Mutating a minibinder against a Cohnella SbsA Ig-like domain-containing protein

The target was an SbsA Ig-like domain-containing protein from Cohnella.

Target sequence: MGGWTDWIKETHPQPNATDVPEDTLVSITFHEDINRNTLNARNILVLDGNQRGRLISERFLFRYDSESKTLFIYLKEEEERLGPNNTIEIIVTGRIANFHDKRMEIPFHLRFTTR

Starting binder sequence: DEEYIDKGKPDGNPLSDDEYEELVDEFLAAQIKFNPSSSIEDIIKNVKEFLLYISGDGKLSESTKEKLYKRISEGFKKRGINVSVEKIKKVINQ

Predicted complex (target, then binder):
């Protein structure tokens, strides 16, 4: 029963989506409100397939909306692009927690490929 | 109300050695799975960049570094890849 699906309600892009725009806005919606103090840079990792899995988290802005329980991930600069035919992997580590001191524990992986 | 998450700097709470080891192994697993054709050196270089990213000020004690080199070697080994601690240290410190 446990695992990442108990925490993740939906994502955009959907897991393993292809033909995703290079400037996509990524959203990850949780079932429960996440304690913002646990949603920090070291818990949100973005890997670039065209750079052989290199961490590119520094290129992104992260925002969390507690009303919608949604984490938004998007490129810092408006003219930047993820690159064509590029597999991107986003990892939300299991160290994030709700307001009841319950940690997710099992990391969530979202992978998609740009057009 | 949306609020920016500070992605350029860790939250200021230092990670314990155990937390570093867990995060490093998780990241290593993703590296091996994500790019099975990647060279071992490329994977280790990505781990180096990851360690810099999660450590904030970037200063790990020598004791913590030694534990991490061993954990990375063990992480490779449990995934069928033999990489010595010496090789890991060499790549990270070049």

All structures and binding outcomes here were computed predictions, and none was tested by experiment.

1. The first mutant changed the binder's Glu19 to Phe and Tyr53 to Phe, and it scored below the starting design. In the first helix, Phe19 still lay against target Arg95 but could not keep the glutamate's salt bridge. In the second helix, Tyr53 had hydrogen-bonded to the backbone of target Ala41 and touched a patch including Leu55, Ser57 and Glu58. Phe53, lacking the hydroxyl, kept only Leu55. Either loss could have mattered, and the starting design remained the current lead.

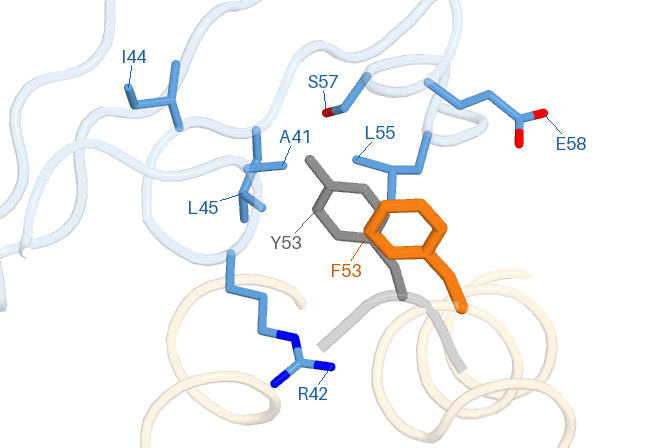
Binder Tyr53 to Phe, with the old side chain in gray, the new one in orange, and target residues including Ala41, Leu55, Ser57 and Glu58 in blue. Throughout, dashed lines are the polar contacts of just the one model drawn; the discussion ignores those that don't recur across predictions.

2. Glu26 to Gln, in the binder's first helix, was predicted to boost binding greatly. Both side chains rested against target Pro107, but glutamine added a hydrogen bond to the backbone of target Gly94. An amide can donate a hydrogen to a backbone carbonyl, whereas a carboxylate cannot, which probably explained the gain. Nearby, binder Glu22 acquired a salt bridge to target Arg95. This mutant became the current lead.

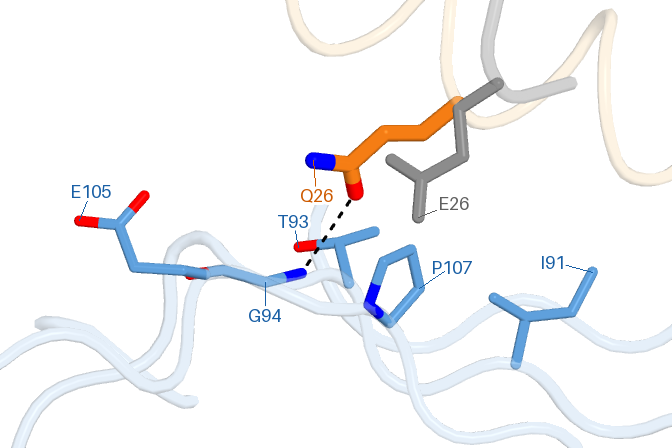
Binder Glu26 to Gln, with target Thr93, Gly94 and Pro107.

3. Combining Asp11 to Glu with Ser37 to Asp, both in binder loops, gave a mutant that scored below the current lead. Asp11 had no steady contact in the lead, and Glu11 only grazed target Arg42. Asp37 lost the serine's faint contact with target Arg52. Binder Glu2 also lost its salt bridge to target Arg63, but the small changes at the mutated sites did not clearly explain the result.

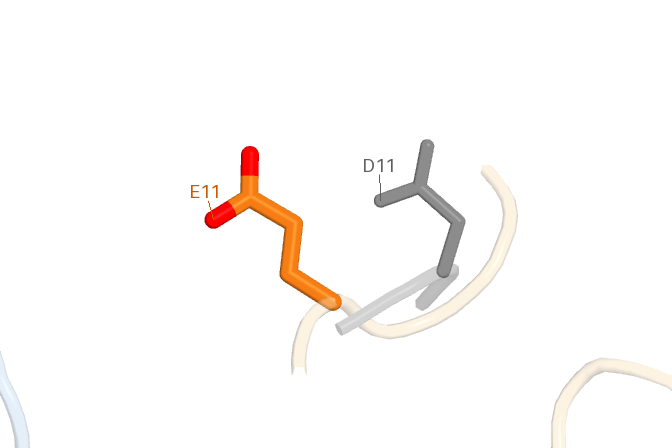
Binder Asp11 to Glu, with no target residue near enough to be drawn.

4. The binder loop mutations Glu3 to Val and Asn35 to Phe were together predicted to diminish binding. Glu3 had made a salt bridge with target Arg36 and a backbone hydrogen bond with target Tyr64, and valine kept neither. Phe35 reached target Leu47, Gly49, Arg52 and Gly53, where asparagine had made no steady contact, but binder Phe34 lost its hold on target Leu47, Asp48 and Gly49. This mutant alone could not separate the two effects.

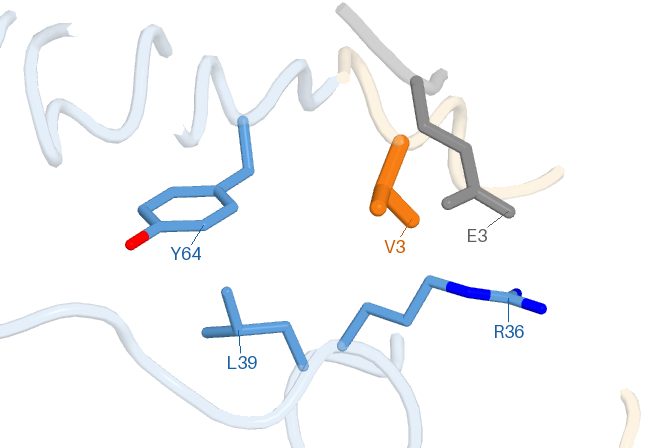
Binder Glu3 to Val, with target Arg36, Leu39 and Tyr64.

5. With Gly8 to Tyr and Tyr53 to Phe, the binder scored far below the current lead. Tyr8, in a loop, merely brushed target Lys76. This time Phe53 preserved the packing against target Ala41, Leu55, Ser57 and Glu58, yet the hydrogen bond to Ala41 was again missing. That pointed to a role for the hydroxyl, although replacing a flexible glycine might also have strained the loop.

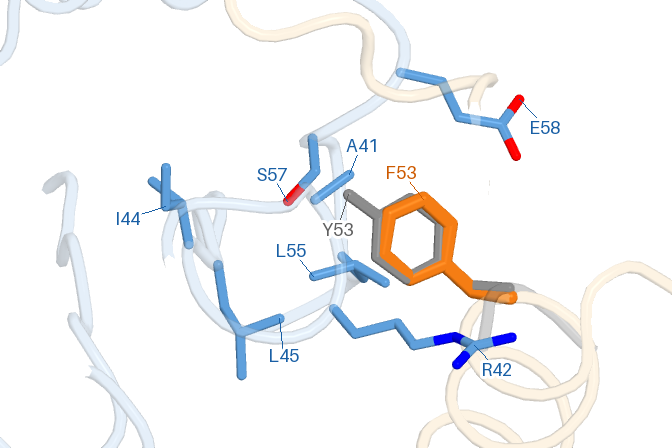
Binder Tyr53 to Phe, with target Ala41, Leu55, Ser57 and Glu58.

6. On its own, Tyr53 to Leu was predicted to diminish binding sharply. Leucine reached only target Leu55, giving up the hydrogen bond to Ala41 and the rest of the ring's packing. Binder Glu22 also lost its salt bridges to target Arg95 and Arg103. Hydrophobic character alone was apparently insufficient at position 53.

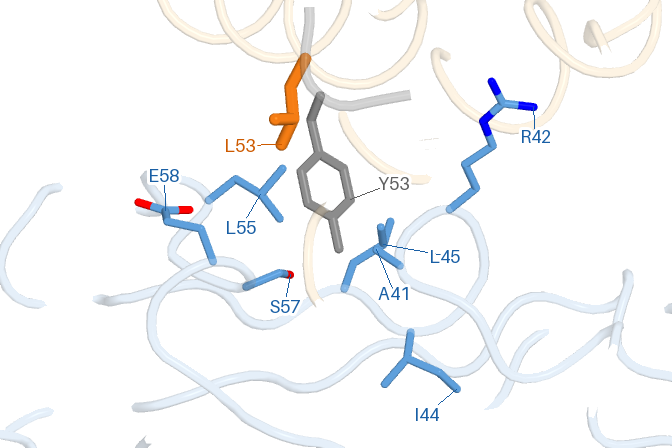
Binder Tyr53 to Leu, with target Ala41, Leu45, Leu55 and Ser57.

7. A mutant carrying Glu22 to Trp in the first helix and Phe50 to Trp in the second scored far below the current lead. Trp22 lay against target Gly94 and Arg95 but could not replace the salt bridges to Arg95 and Arg103. At binder position 50, the larger ring contacted target Leu55 instead of Leu45. Lost charge pairing was a plausible cause, though the altered packing may have contributed.

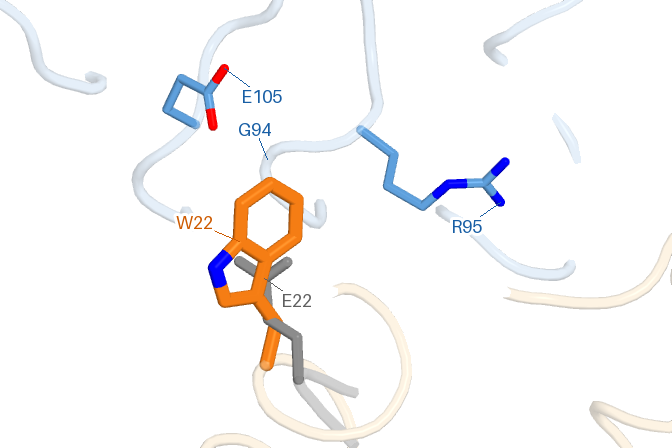
Binder Glu22 to Trp, with the old binder laid onto the new pose beside target Gly94, Arg95 and Glu105.

8. Asn35 to Phe, now tested alone, was predicted to diminish binding. As in mutant 4, the new ring settled against target Leu47, Gly49, Arg52 and Gly53, while binder Phe34 lost target Leu47, Asp48 and Gly49. Here Phe34 picked up target His109. The neighboring rings seemed to compete for one surface, so that the added contacts came at the expense of existing ones.

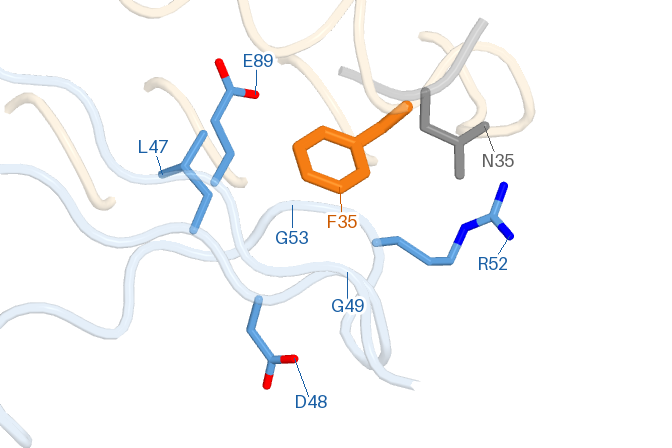
Binder Asn35 to Phe, with target Leu47, Gly49, Arg52 and Gly53.

9. At the binder's N-terminus, Asp1 to Ala left predicted binding essentially unchanged. Aspartate had only skimmed target Arg36 and the stretch from Tyr64 to Glu67, and alanine stayed just as loosely beside Tyr64 and Asp65. The side chain appeared to contribute little, and the mutation was not kept.

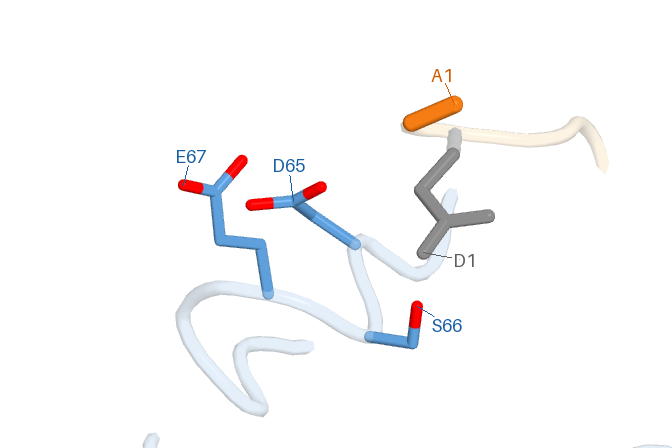
Binder Asp1 to Ala, with target Asp65, Ser66 and Glu67.

10. Asn46 to Trp and Tyr53 to Met, both in the second helix, produced a binder that scored far below the current lead. Trp46 leaned on target Arg52 without the asparagine's hydrogen bond to its backbone. Met53, like leucine before it, touched only target Leu55 and lost the bond to Ala41. Each mutation thus removed a hydrogen bond to the target backbone, and neither could be blamed alone.

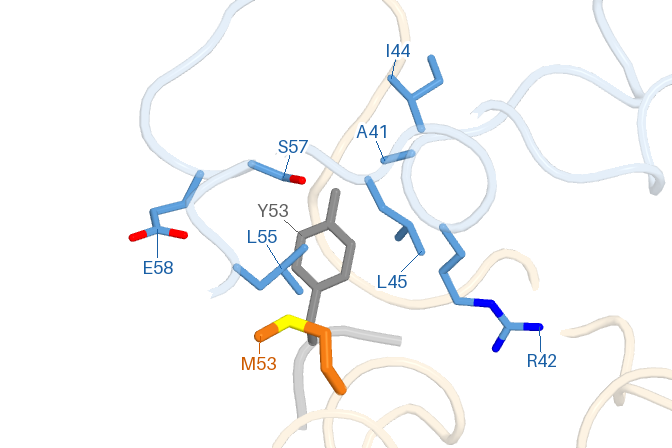
Binder Tyr53 to Met, with target Ala41, Leu55, Ser57 and Glu58.

11. Ser37 to Glu together with Tyr53 to Trp was predicted to boost binding. Trp53 kept the tyrosine's packing partners and its hydrogen bond to the backbone of target Ala41, since an indole NH can serve as a donor much as a hydroxyl does. Glu37 bonded to target Arg52 through its own backbone, where serine had made only glancing contact. The binder's N-terminal strand also rearranged: Tyr4 replaced Glu3 as the backbone partner of target Tyr64, and Asp6 paired with target Phe62. The credit could not be divided, and both mutations joined Gln26 in the new current lead.

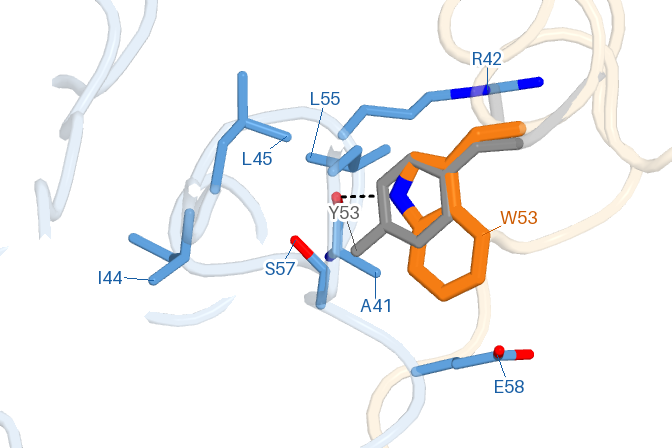
Binder Tyr53 to Trp, with target Ala41, Leu55, Ser57 and Glu58.

12. Pairing Asp42 to Glu, in the binder's second helix, with the reversion Trp53 to Tyr gave a mutant that scored below the current lead. The longer Glu42 turned a marginal contact with target Arg52 into a salt bridge. Tyr53 kept the bond to target Ala41 but lost contact with Glu58, and the binder's strand gave up its new backbone pairing. Because Glu37 was still present, this hinted that tryptophan favored the new arrangement, although Glu42 confounded the comparison.

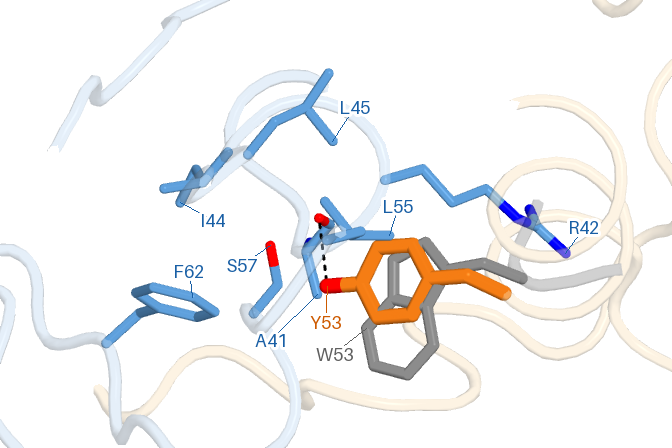
Binder Trp53 to Tyr, with target Ala41, Leu55, Ser57 and Phe62.

13. The binder mutations Asp6 to Ser and Asp11 to Glu were jointly predicted to diminish binding. Ser6 stayed against target Phe62 but lost the backbone hydrogen bond between the strands. In this lead, Asp11 held target Arg42 through both a salt bridge and a hydrogen bond from its own backbone, and Glu11 retained neither. Either site could have accounted for the decline.

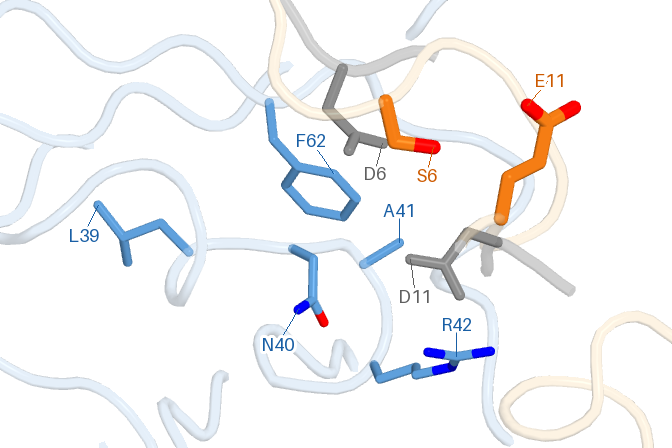
Binder Asp6 to Ser and Asp11 to Glu, with target Asn40, Ala41, Arg42 and Phe62.

14. The single mutant Asp11 to Glu scored below the current lead. Both interactions with target Arg42 again gave way to a faint contact, so this mutation was unfavorable even without Ser6. Since the charge was unchanged, the extra methylene group probably spoiled the fit of the loop against the arginine.

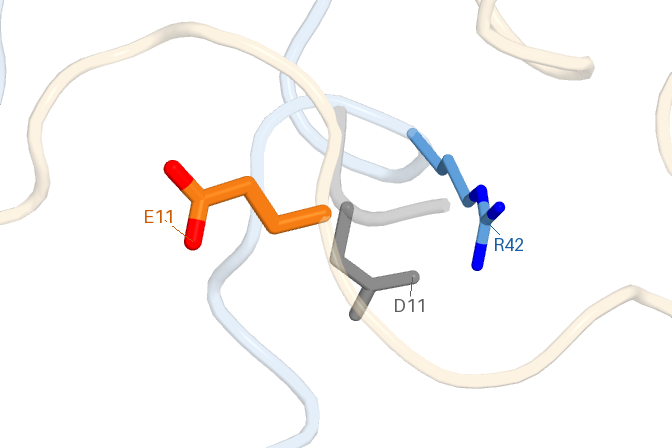
Binder Asp11 to Glu, with target Arg42.

15. Glu22 to Tyr, in the binder's first helix, was predicted to diminish binding greatly. Tyrosine made hydrogen bonds to the backbone of target Gly94 and Glu105 and removed a like-charge approach to Glu105. However, it forfeited the salt bridges to target Arg95 and Arg103, and binder Gln26 lost its own bond to Gly94. Taken with mutant 7, this suggested that an acid suited the site much better than an aromatic ring did.

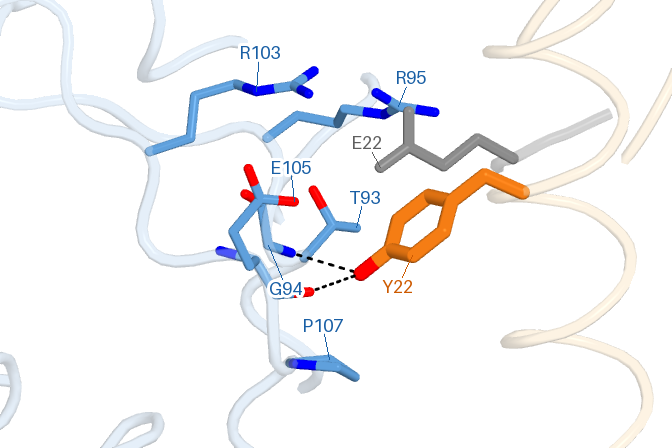
Binder Glu22 to Tyr, with target Gly94, Arg95, Arg103 and Glu105.

16. With Glu3 to Asp in its N-terminal loop, the binder scored about level with the current lead. Glu3 had rested against target Arg63, whereas Asp3 lay against target Tyr64, near the like charge of Asp65. Position 3 no longer supplied the backbone pairing in this lead, which may explain its tolerance. The mutation was not carried forward.

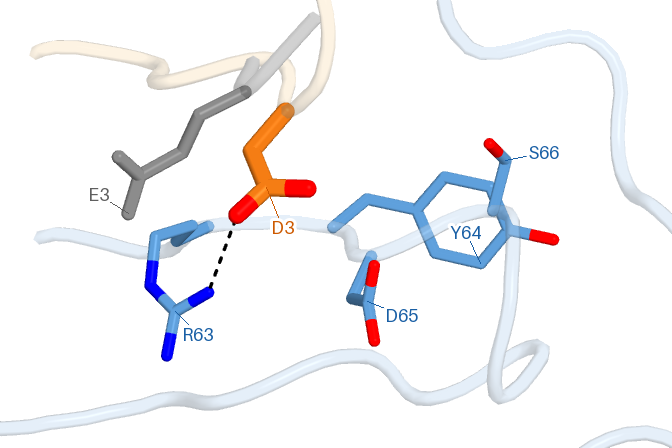
Binder Glu3 to Asp, with target Arg63, Tyr64, Asp65 and Ser66.

The best design was mutant 11, which carried Glu26 to Gln, Ser37 to Glu and Tyr53 to Trp. It scored far above the starting design, and its interface was predicted with confidence.

Final binder sequence: DEEYIDKGKPDGNPLSDDEYEELVDQFLAAQIKFNPESSIEDIIKNVKEFLLWISGDGKLSESTKEKLYKRISEGFKKRGINVSVEKIKKVINQ

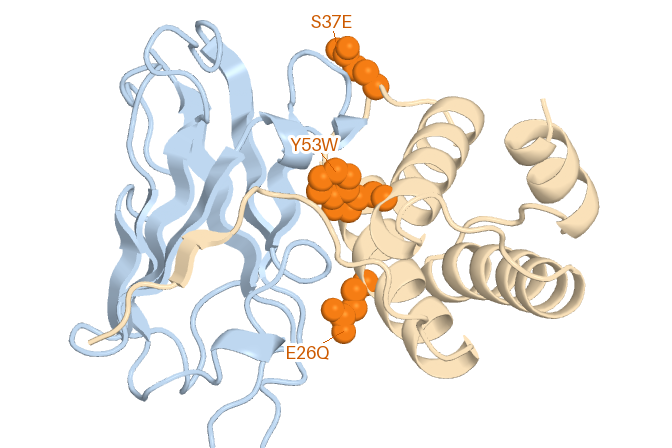
The final complex, with the target in pale blue, the binder in pale orange, and the side chains that differ from the start as orange spheres.

The predictions favored a binder that donated hydrogen bonds to the target's backbone while packing against the surrounding surface. At binder position 26 this meant glutamine, reaching target Gly94, the clearest gain from a single mutation. At position 53 it meant an aromatic ring with a donor for target Ala41, either tyrosine or, in the best design, tryptophan accompanied by Glu37. Every mutant with Phe, Leu or Met there scored lower, although only leucine was tested alone.

The predictions also favored well-placed acids opposite the target's arginines, with binder Glu22 facing Arg95 and Arg103 and the short Asp11 facing Arg42. Binder Glu19 and Glu49 added salt bridges to target Arg95 and Arg54, respectively. The modelled interface further rested on backbone pairing of binder Tyr4 and Asp6 with target Tyr64 and Phe62, and on binder Phe27, Phe34 and Phe50 covering the surface around target Leu45 and Leu47, though none of these was mutated in isolation. Small changes at binder positions 1 and 3 made little difference. The changes to avoid, by these predictions, were removing the donor ring at 53, trading the acid at 22 for an aromatic, lengthening Asp11, and crowding Phe34 with a second ring at 35.